# Mutating a nanobody against a Leptospira DUF86 domain-containing protein

Target sequence: MFAEFLFYCKELEKFIYQNQIQEFEENSQDAFFAEQFLEMIHKESLKIPASEKAKYPKVPWKKIDSFWQEDLARAYEYIDRRALYSICAHEIPRIIKEWK

Starting nanobody: QVQLVESGGGMVQPGGSLRLSCAASGFTFSSYFMSWVRRAPGKGPEWVSTIGISRGRASYADSVKGRFTISRDNAKNTLYLQMNSLKPEDTALYYCARDRTPTYPLEPDHWGQGTQVTVSS

Here is the predicted structure of the unmutated complex.
Amino acid sequence: MFAEFLFYCKELEKFIYQNQIQEFEENSQDAFFAEQFLEMIHKESLKIPASEKAKYPKVPWKKIDSFWQEDLARAYEYIDRRALYSICAHEIPRIIKEWK
Amino acid sequence: QVQLVESGGGMVQPGGSLRLSCAASGFTFSSYFMSWVRRAPGKGPEWVSTIGISRGRASYADSVKGRFTISRDNAKNTLYLQMNSLKPEDTALYYCARDRTPTYPLEPDHWGQGTQVTVSS
Repeated sequence: MFAEFLFYCKELEKFIYQNQIQEFEENSQDAFFAEQFLEMIHKESLKIPASEKAKYPKVPWKKIDSFWQEDLARAYEYIDRRALYSICAHEIPRIIKEWK
Repeated sequence: QVQLVESGGGMVQPGGSLRLSCAASGFTFSSYFMSWVRRAPGKGPEWVSTIGISRGRASYADSVKGRFTISRDNAKNTLYLQMNSLKPEDTALYYCARDRTPTYPLEPDHWGQGTQVTVSS
């Protein structure tokens, strides 16, 4: 049920950690790959029934399903890179821990 | 069997255009980052461009920005590279590469055999 969702979460966590990424620089490949993984996490979450999501109430499903719209302050081409980094580096690892 | 088969290379004059294709089979194409990598004579591999797994977003090396366009057709399992305003410096063997779990440095888990592009007067 959650296999592909968790796969992309774990790949994003590994990407940040293995490459020692501490921030997203402008126009960097780091932000490109991280955003791609985050979009896949979002898309896989939309496939999960609400009844299954209810089993993991500490996971911020509303934020995930909106692609973190409020946190990222998205407008046209703008995306808040500091918020993006915090989601990828801090929130995603916490989400993964809910399946321990 | 994973297969990546490049085509569309050839000889062109400076300023010319070529379109490379990469036919993919044996895996779920839409789940992979796809890249073009080139190897010029006497040089190591050089990353050219990567197309993402979502929204068709792409990243380019500075040396090709504005001249090359990467694209993919997931329904046809095909990756493309449109090369315009070609220069002699673009002469290389061009490889199609896939990666599901990119790292730094990028280490694609499979490459094709390559297609030769030669730009000369």

The site on this DUF86 protein is mostly helical. Its hydrophobic and aromatic residues, including Phe7, Tyr8, Phe32, Phe33, Phe37 and Met40, lie among the polar Gln29 and Gln36 and the charged Glu4, Glu11, Glu35, Glu39 and Lys43. The nanobody meets them mainly through its binding loops, CDR1, CDR2 and CDR3.

All structures and outcomes here are computed predictions, and nothing has been measured in a laboratory. Each trial mutates the best design so far. Numbering is sequential along each chain and follows no antibody scheme.

## Trial 1: proline 102 to isoleucine, tyrosine 104 to histidine

This variant is expected to be a weaker binder than the starting design. In the original CDR3, Pro102 rests against target Phe33 and Phe37, while Tyr104 touches target Phe15 and hydrogen-bonds to Asn19 and Asp30. The variant cannot be placed reliably, so lost rigidity and lost packing are only possible explanations.

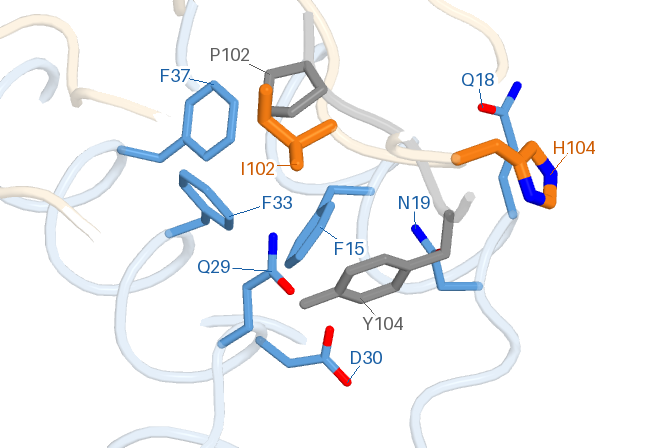
Proline 102 to isoleucine and tyrosine 104 to histidine, with old side chains gray, new ones orange and target residues, including Phe15, Asp30 and Phe37, blue. Each close-up shows one of several predicted models, with close polar atoms joined by dashes; the text goes by what most predictions agree on, which may be fewer bonds.

## Trial 2: threonine 101 to proline, proline 105 to serine

These CDR3 mutations are predicted to destabilize the complex. Thr101 originally lies against target Glu11, whereas Pro105 has no lasting partner. Moving a proline could reshape the loop, but the new pose is too uncertain to tell.

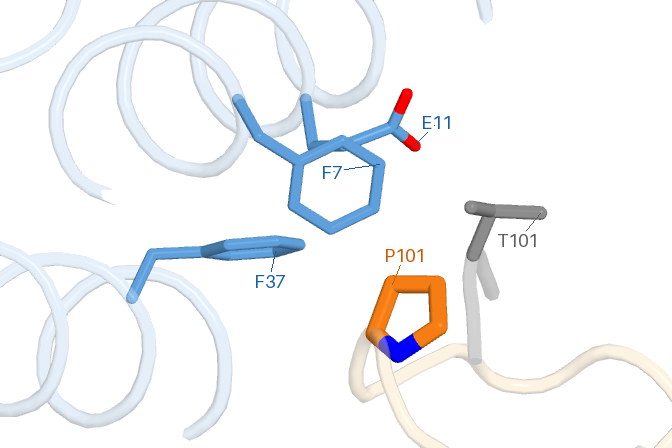
Threonine 101 to proline, beside target Phe7, Glu11 and Phe37.

## Trial 3: alanine 58 to aspartate, arginine 100 to lysine

A weaker binder is expected here. Ala58 in CDR2 only grazes target Phe32, while Arg100 in CDR3 forms a salt bridge with target Glu4 and leans on Phe7. Lysine keeps the charge but lacks arginine's flat guanidinium group, and aspartate brings charge near a phenyl ring. Either could matter, and no dependable structure settles it.

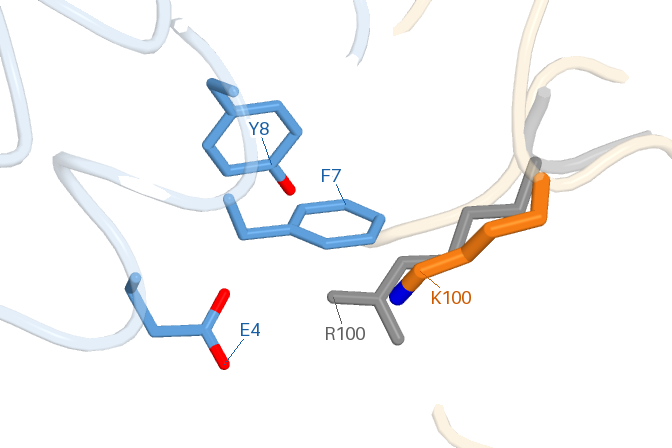
Arginine 100 to lysine, overlaid on the earlier pose near target Glu4, Phe7 and Tyr8.

## Trial 4: threonine 101 to phenylalanine, tyrosine 104 to proline

The prediction for this pair is a destabilized complex. Phenylalanine adds bulk where the binder met target Glu11. Proline has neither tyrosine's hydroxyl nor a backbone NH, which may cost the hydrogen bonds to target Asn19 and Asp30, although the new contacts are unresolved.

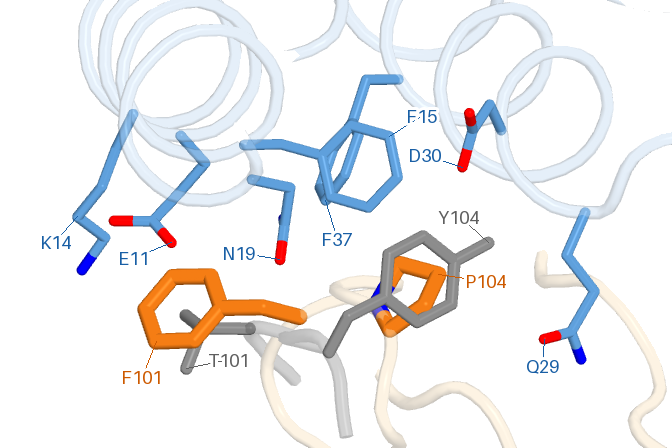
Threonine 101 to phenylalanine and tyrosine 104 to proline, overlaid on the earlier pose near target Glu11, Asn19 and Asp30.

## Trial 5: isoleucine 53 to methionine, arginine 100 to tyrosine

This design is expected to bind more weakly, so the starting nanobody remains the best design so far. Its Ile53, in CDR2, touches target Met40 and makes a backbone hydrogen bond to Gln36. The variant has no trustworthy pose, but a neutral tyrosine could not keep Arg100's salt bridge to target Glu4.

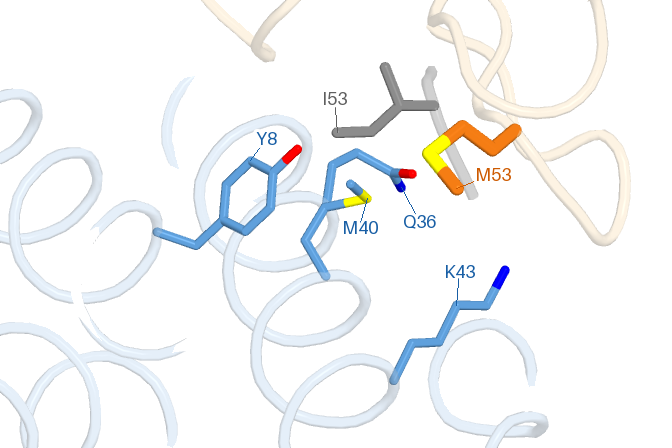
Isoleucine 53 to methionine, near target Gln36, Met40 and Lys43.

## Trial 6: serine 31 to aspartate, threonine 50 to leucine

Together these mutations are predicted to stabilize the complex, and both are carried forward. In CDR1, Ser31 only brushed target Tyr8, whereas Asp31 forms a salt bridge with target Lys43. In CDR2, Thr50 touched target Phe33, and the larger, nonpolar leucine reaches Phe32 as well.

Nearby, binder Ser54 loses hydrogen bonds to target Gln36 and Lys43, while binder Ser30 and Ser59 gain them to target Lys43 and Gln29, respectively. Charge pairing and fuller coverage of the rings are both plausible benefits.

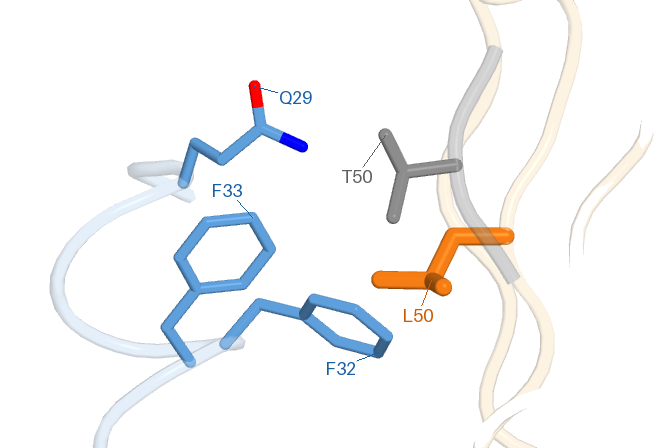
Threonine 50 to leucine, beside target Gln29, Phe32 and Phe33.

## Trial 7: serine 54 to aspartate, arginine 57 to glutamate

The result is expected to be a far weaker binder. In CDR2, Ser54 had hydrogen-bonded to target Glu39, and Arg57 had paired with target Glu35 while lying against Phe32. Both mutations put negative charge where the binder faced a glutamate. Repulsion is a reasonable inference, though the new arrangement is uncertain.

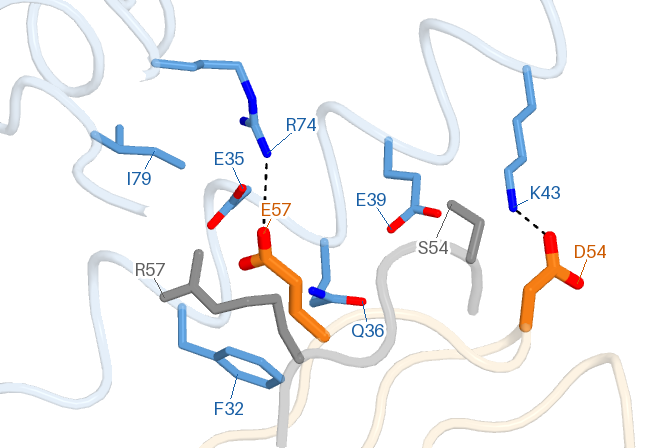
Serine 54 to aspartate and arginine 57 to glutamate, near target Phe32, Glu35 and Glu39.

## Trial 8: aspartate 31 to glutamate, serine 59 to alanine

These mutations are predicted to destabilize the complex greatly. Glutamate lengthens the side chain that paired with target Lys43. Alanine removes the hydroxyl of Ser59, a CDR2 residue that hydrogen-bonded to target Gln29. With no reliable pose, the contacts do not explain why such small changes cost so much.

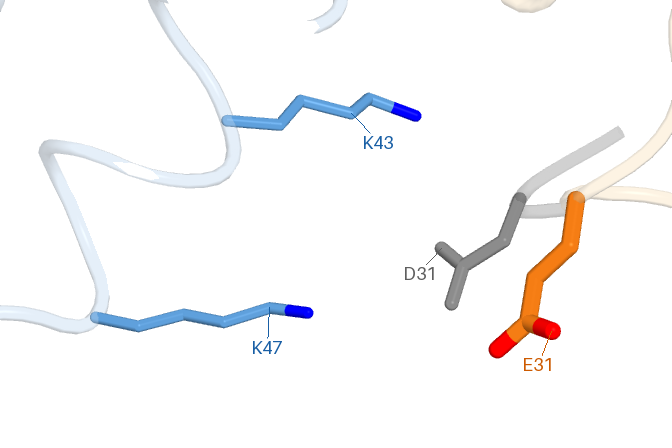
Aspartate 31 to glutamate, with target Lys43 and Lys47.

## Trial 9: serine 59 to leucine, threonine 101 to isoleucine

This variant is expected to be a stronger binder and becomes the best design so far. Leu59 replaces the hydrogen bond to target Gln29 with packing and stays against Phe32. Ile101 keeps threonine's contacts with target Phe7 and Phe37 but drops Tyr8 and Glu11.

Binder Leu106 now meets target Phe33, while Arg100 lets go of target Glu4 and Phe7. Placing nonpolar side chains against the phenylalanines may outweigh those losses.

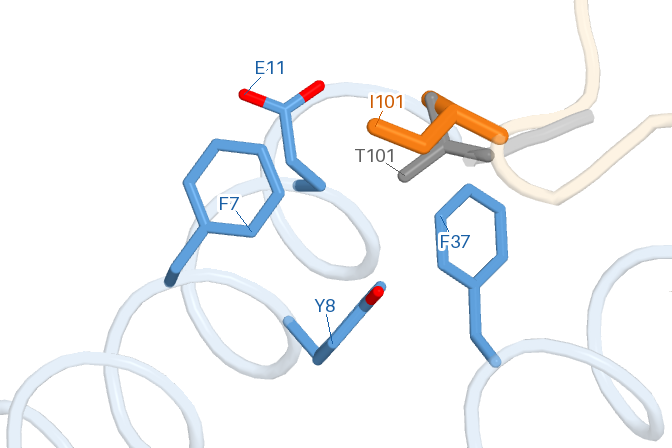
Threonine 101 to isoleucine, among target Phe7, Tyr8, Glu11 and Phe37.

## Trial 10: aspartate 31 to phenylalanine, leucine 50 to threonine, serine 54 to aspartate, leucine 59 to serine

A large destabilization is predicted for this combination. Binder Phe31 trades the salt bridge to target Lys43 for contact with Met40 and Lys47. Binder Asp54 takes over that bridge, but sits near the like charge of target Glu39. The reversions at 50 and 59 remove hydrophobic surface, and Thr50 no longer reaches target Phe33. Although Ser59 regains its hydrogen bond to target Gln29, several penalties probably add up.

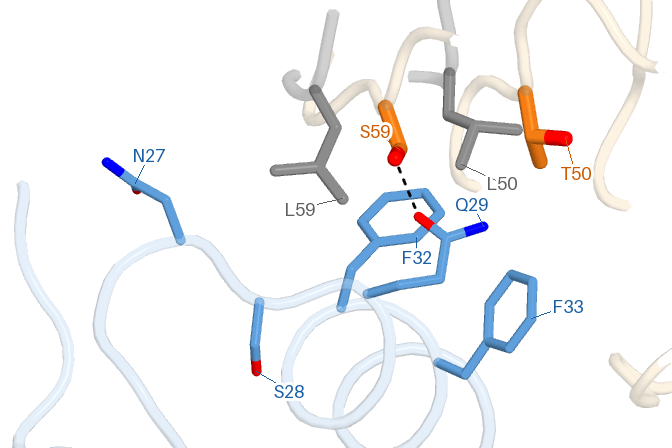
Leucine 50 to threonine and leucine 59 to serine, near target Gln29, Phe32 and Phe33.

## Trial 11: leucine 59 to valine, aspartate 99 to glycine, tyrosine 104 to lysine, proline 108 to serine

This set is predicted to stabilize the complex and is kept. The pose shifts, and Val59 touches target Phe33 in addition to Gln29 and Phe32. Binder Arg100 recovers target Glu4 and Phe7, and the binder's own Phe33 leaves target Phe33 for Met40.

Lys104 gives up all of tyrosine's steady contacts, including those with target Phe15 and Asp30, so these are dispensable in this setting. CDR3 positions 99 and 108 have no persistent partner before or after, and any effect of theirs may come through loop shape.

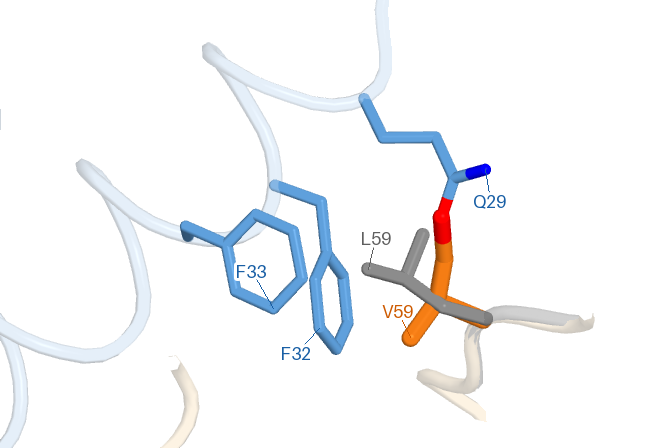
Leucine 59 to valine near target Gln29, Phe32 and Phe33, with the old binder overlaid on the new pose.

## Trial 12: proline 105 to serine, leucine 106 to phenylalanine

A stronger binder is expected, and both mutations are carried forward. Neither CDR3 position holds a steady contact before or after, so the benefit appears indirect. Binder Ile101 gains target Glu11, and Lys104 now hydrogen-bonds to target Gln29 and lies against target Phe33. The loop may settle more favorably, even though binder Asp31 loses its salt bridge and Ile53 its backbone hydrogen bond.

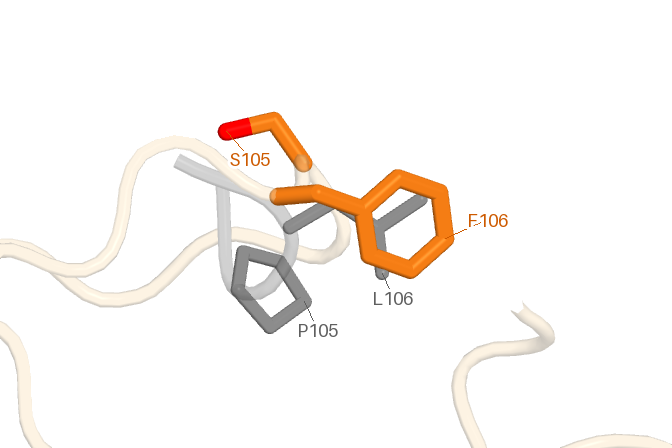
Proline 105 to serine and leucine 106 to phenylalanine, with the old binder overlaid on the new pose and no target residue near enough to draw.

## Trial 13: phenylalanine 33 to tyrosine, arginine 57 to methionine

The complex is predicted to be destabilized. In CDR1, Tyr33 preserves the packing against target Gln36 and Met40 and adds a hydrogen bond to the Gln36 backbone. Binder Met57 still touches target Phe32 but cannot form arginine's salt bridge with Glu35. That loss may exceed the gain, though the mutations are not tested separately.

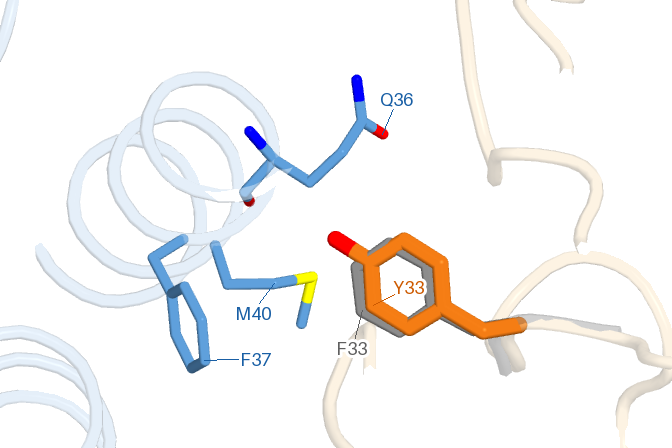
Phenylalanine 33 to tyrosine, beside target Gln36, Phe37 and Met40.

## Trial 14: aspartate 31 to glycine, leucine 50 to valine

These smaller side chains are expected to give a weaker binder. Position 31 only skims target Met40 with either residue. Leu50 sat against target Phe32, which the shorter valine scarcely reaches. This suggests that length matters at 50, although glycine could also loosen CDR1.

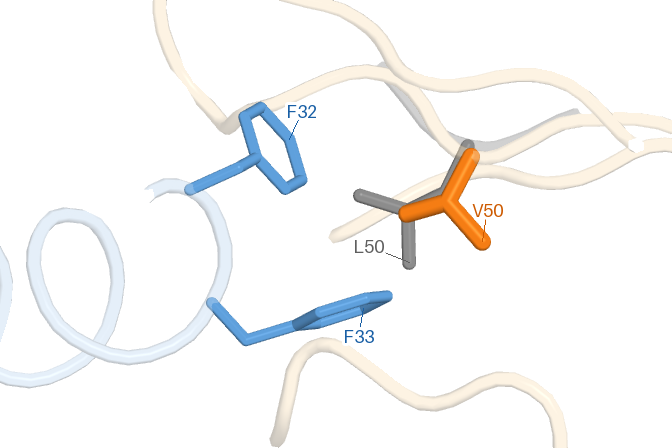
Leucine 50 to valine, with target Phe32 and Phe33.

## Trial 15: phenylalanine 33 to arginine, isoleucine 101 to valine

This pair is predicted to destabilize the complex severely. Binder Phe33 had covered target Gln36 and Met40, and Ile101 had nestled among target Phe7, Tyr8, Glu11 and Phe37. The variant's placement is unclear, but adding charge to one largely nonpolar contact and trimming the other could harm both.

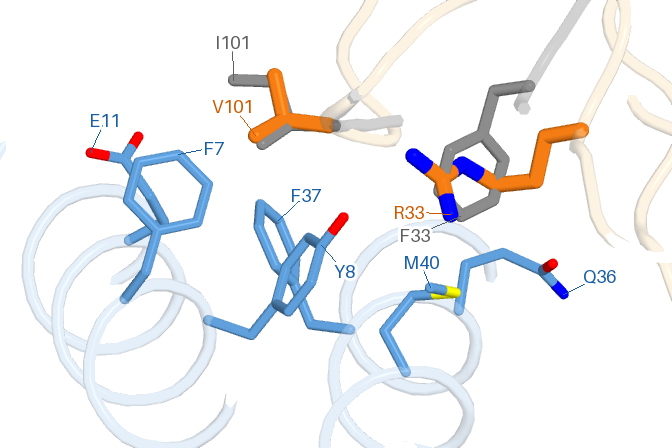
Phenylalanine 33 to arginine and isoleucine 101 to valine, near target Phe7, Phe37 and Met40.

## Trial 16: arginine 100 to isoleucine, threonine 103 to asparagine

The expectation is a much weaker binder. Arg100 engaged target Glu4 and Phe7 and made a backbone hydrogen bond to Tyr8, and isoleucine keeps none of this. Position 103, also in CDR3, loses only a glancing contact with target Phe33. The pose shifts and binder Phe33 leaves target Met40, consistent with arginine serving as an anchor.

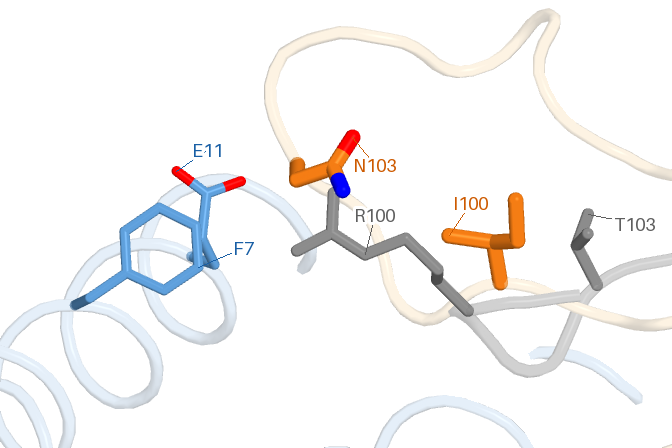
Arginine 100 to isoleucine and threonine 103 to asparagine near target Phe7 and Glu11, with the old binder overlaid on the new pose.

## Trial 17: aspartate 31 to tyrosine, isoleucine 53 to leucine, arginine 55 to serine, alanine 58 to tyrosine

Far weaker binding is predicted. Binder Ile53 spanned target Glu39, Met40 and Lys43, but leucine retains only Met40, and neighboring Ser54 loses its hydrogen bond to Glu39. Neither tyrosine gains a firm contact. Ser55 removes a like charge near target Arg74, yet any relief seems too small to offset the poorer CDR2 fit.

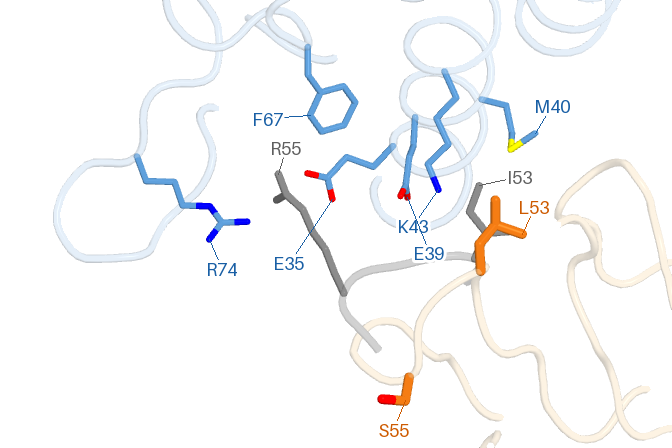
Isoleucine 53 to leucine and arginine 55 to serine, near target Glu39, Met40, Lys43 and Arg74.

## Trial 18: phenylalanine 33 to histidine, arginine 55 to aspartate

These mutations are predicted to destabilize the complex sharply. Binder His33 stays against target Gln36 and Met40 and adds a hydrogen bond to Gln36, but Ile53 loses its contact with Met40. Asp55 ends the like-charge pairing with target Arg74 without forming a salt bridge. A more polar ring or an added acid may suit this surface poorly, though the contacts do not fully explain the size of the effect.

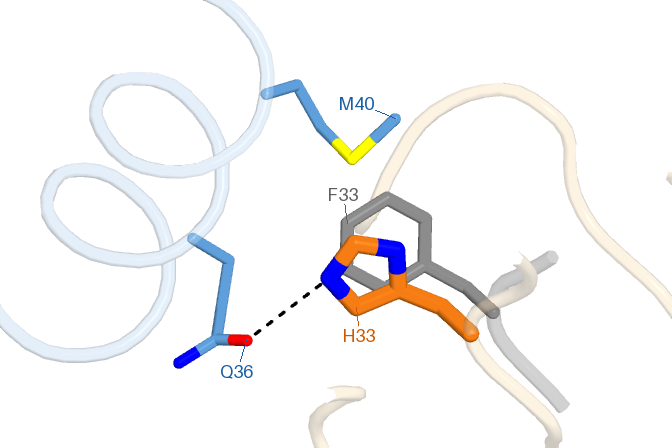
Phenylalanine 33 to histidine, beside target Gln36 and Met40.

## The final design

The best design overall comes from trial 12: QVQLVESGGGMVQPGGSLRLSCAASGFTFSDYFMSWVRRAPGKGPEWVSLIGISRGRAVYADSVKGRFTISRDNAKNTLYLQMNSLKPEDTALYYCARGRIPTKSFESDHWGQGTQVTVSS

It differs from the start by Asp31, Leu50, Val59, Gly99, Ile101, Lys104, Ser105, Phe106 and Ser108. Its interface is modelled with confidence, and it is expected to be a far stronger binder than the starting nanobody.

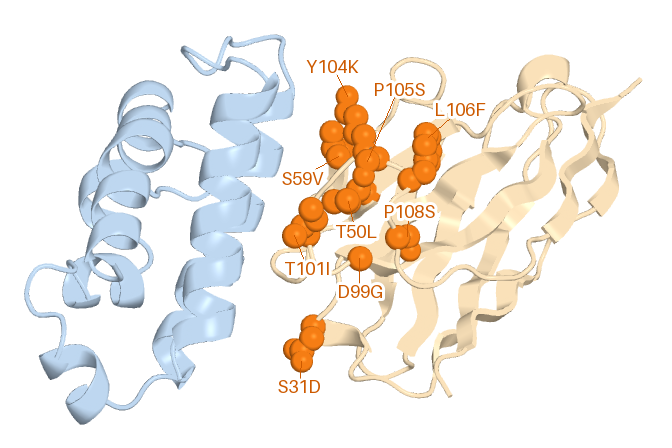
The whole final complex, with the target pale blue, the binder pale orange and side chains that differ from the start as orange spheres.

## What this target wants from a binder

Because mutations came in groups, preferences at single positions are inferences. The predictions favor nonpolar side chains over the target's aromatic patches: leucine at binder position 50 against Phe32, valine or leucine at 59 beside it, and isoleucine at 101 against Phe7 and Phe37. They also favor keeping binder Phe33 and Ile53 over target Met40, and Pro102 against target Gln36 and Phe37.

Around that core, they favor complementary polar partners: binder Arg100 for target Glu4, Arg57 for Glu35, a neutral Ser54 for Glu39 and, in the final loop, Lys104 for Gln29. CDR3 residues without steady contacts also appear to matter.

The predictions argue against acids at binder positions 54, 55 and 57, more polar residues at 33, shorter side chains at 50, and replacing Ile53 or Arg100. An extra hydrogen bond is no assurance of stronger predicted binding when packing or a salt bridge is lost alongside it.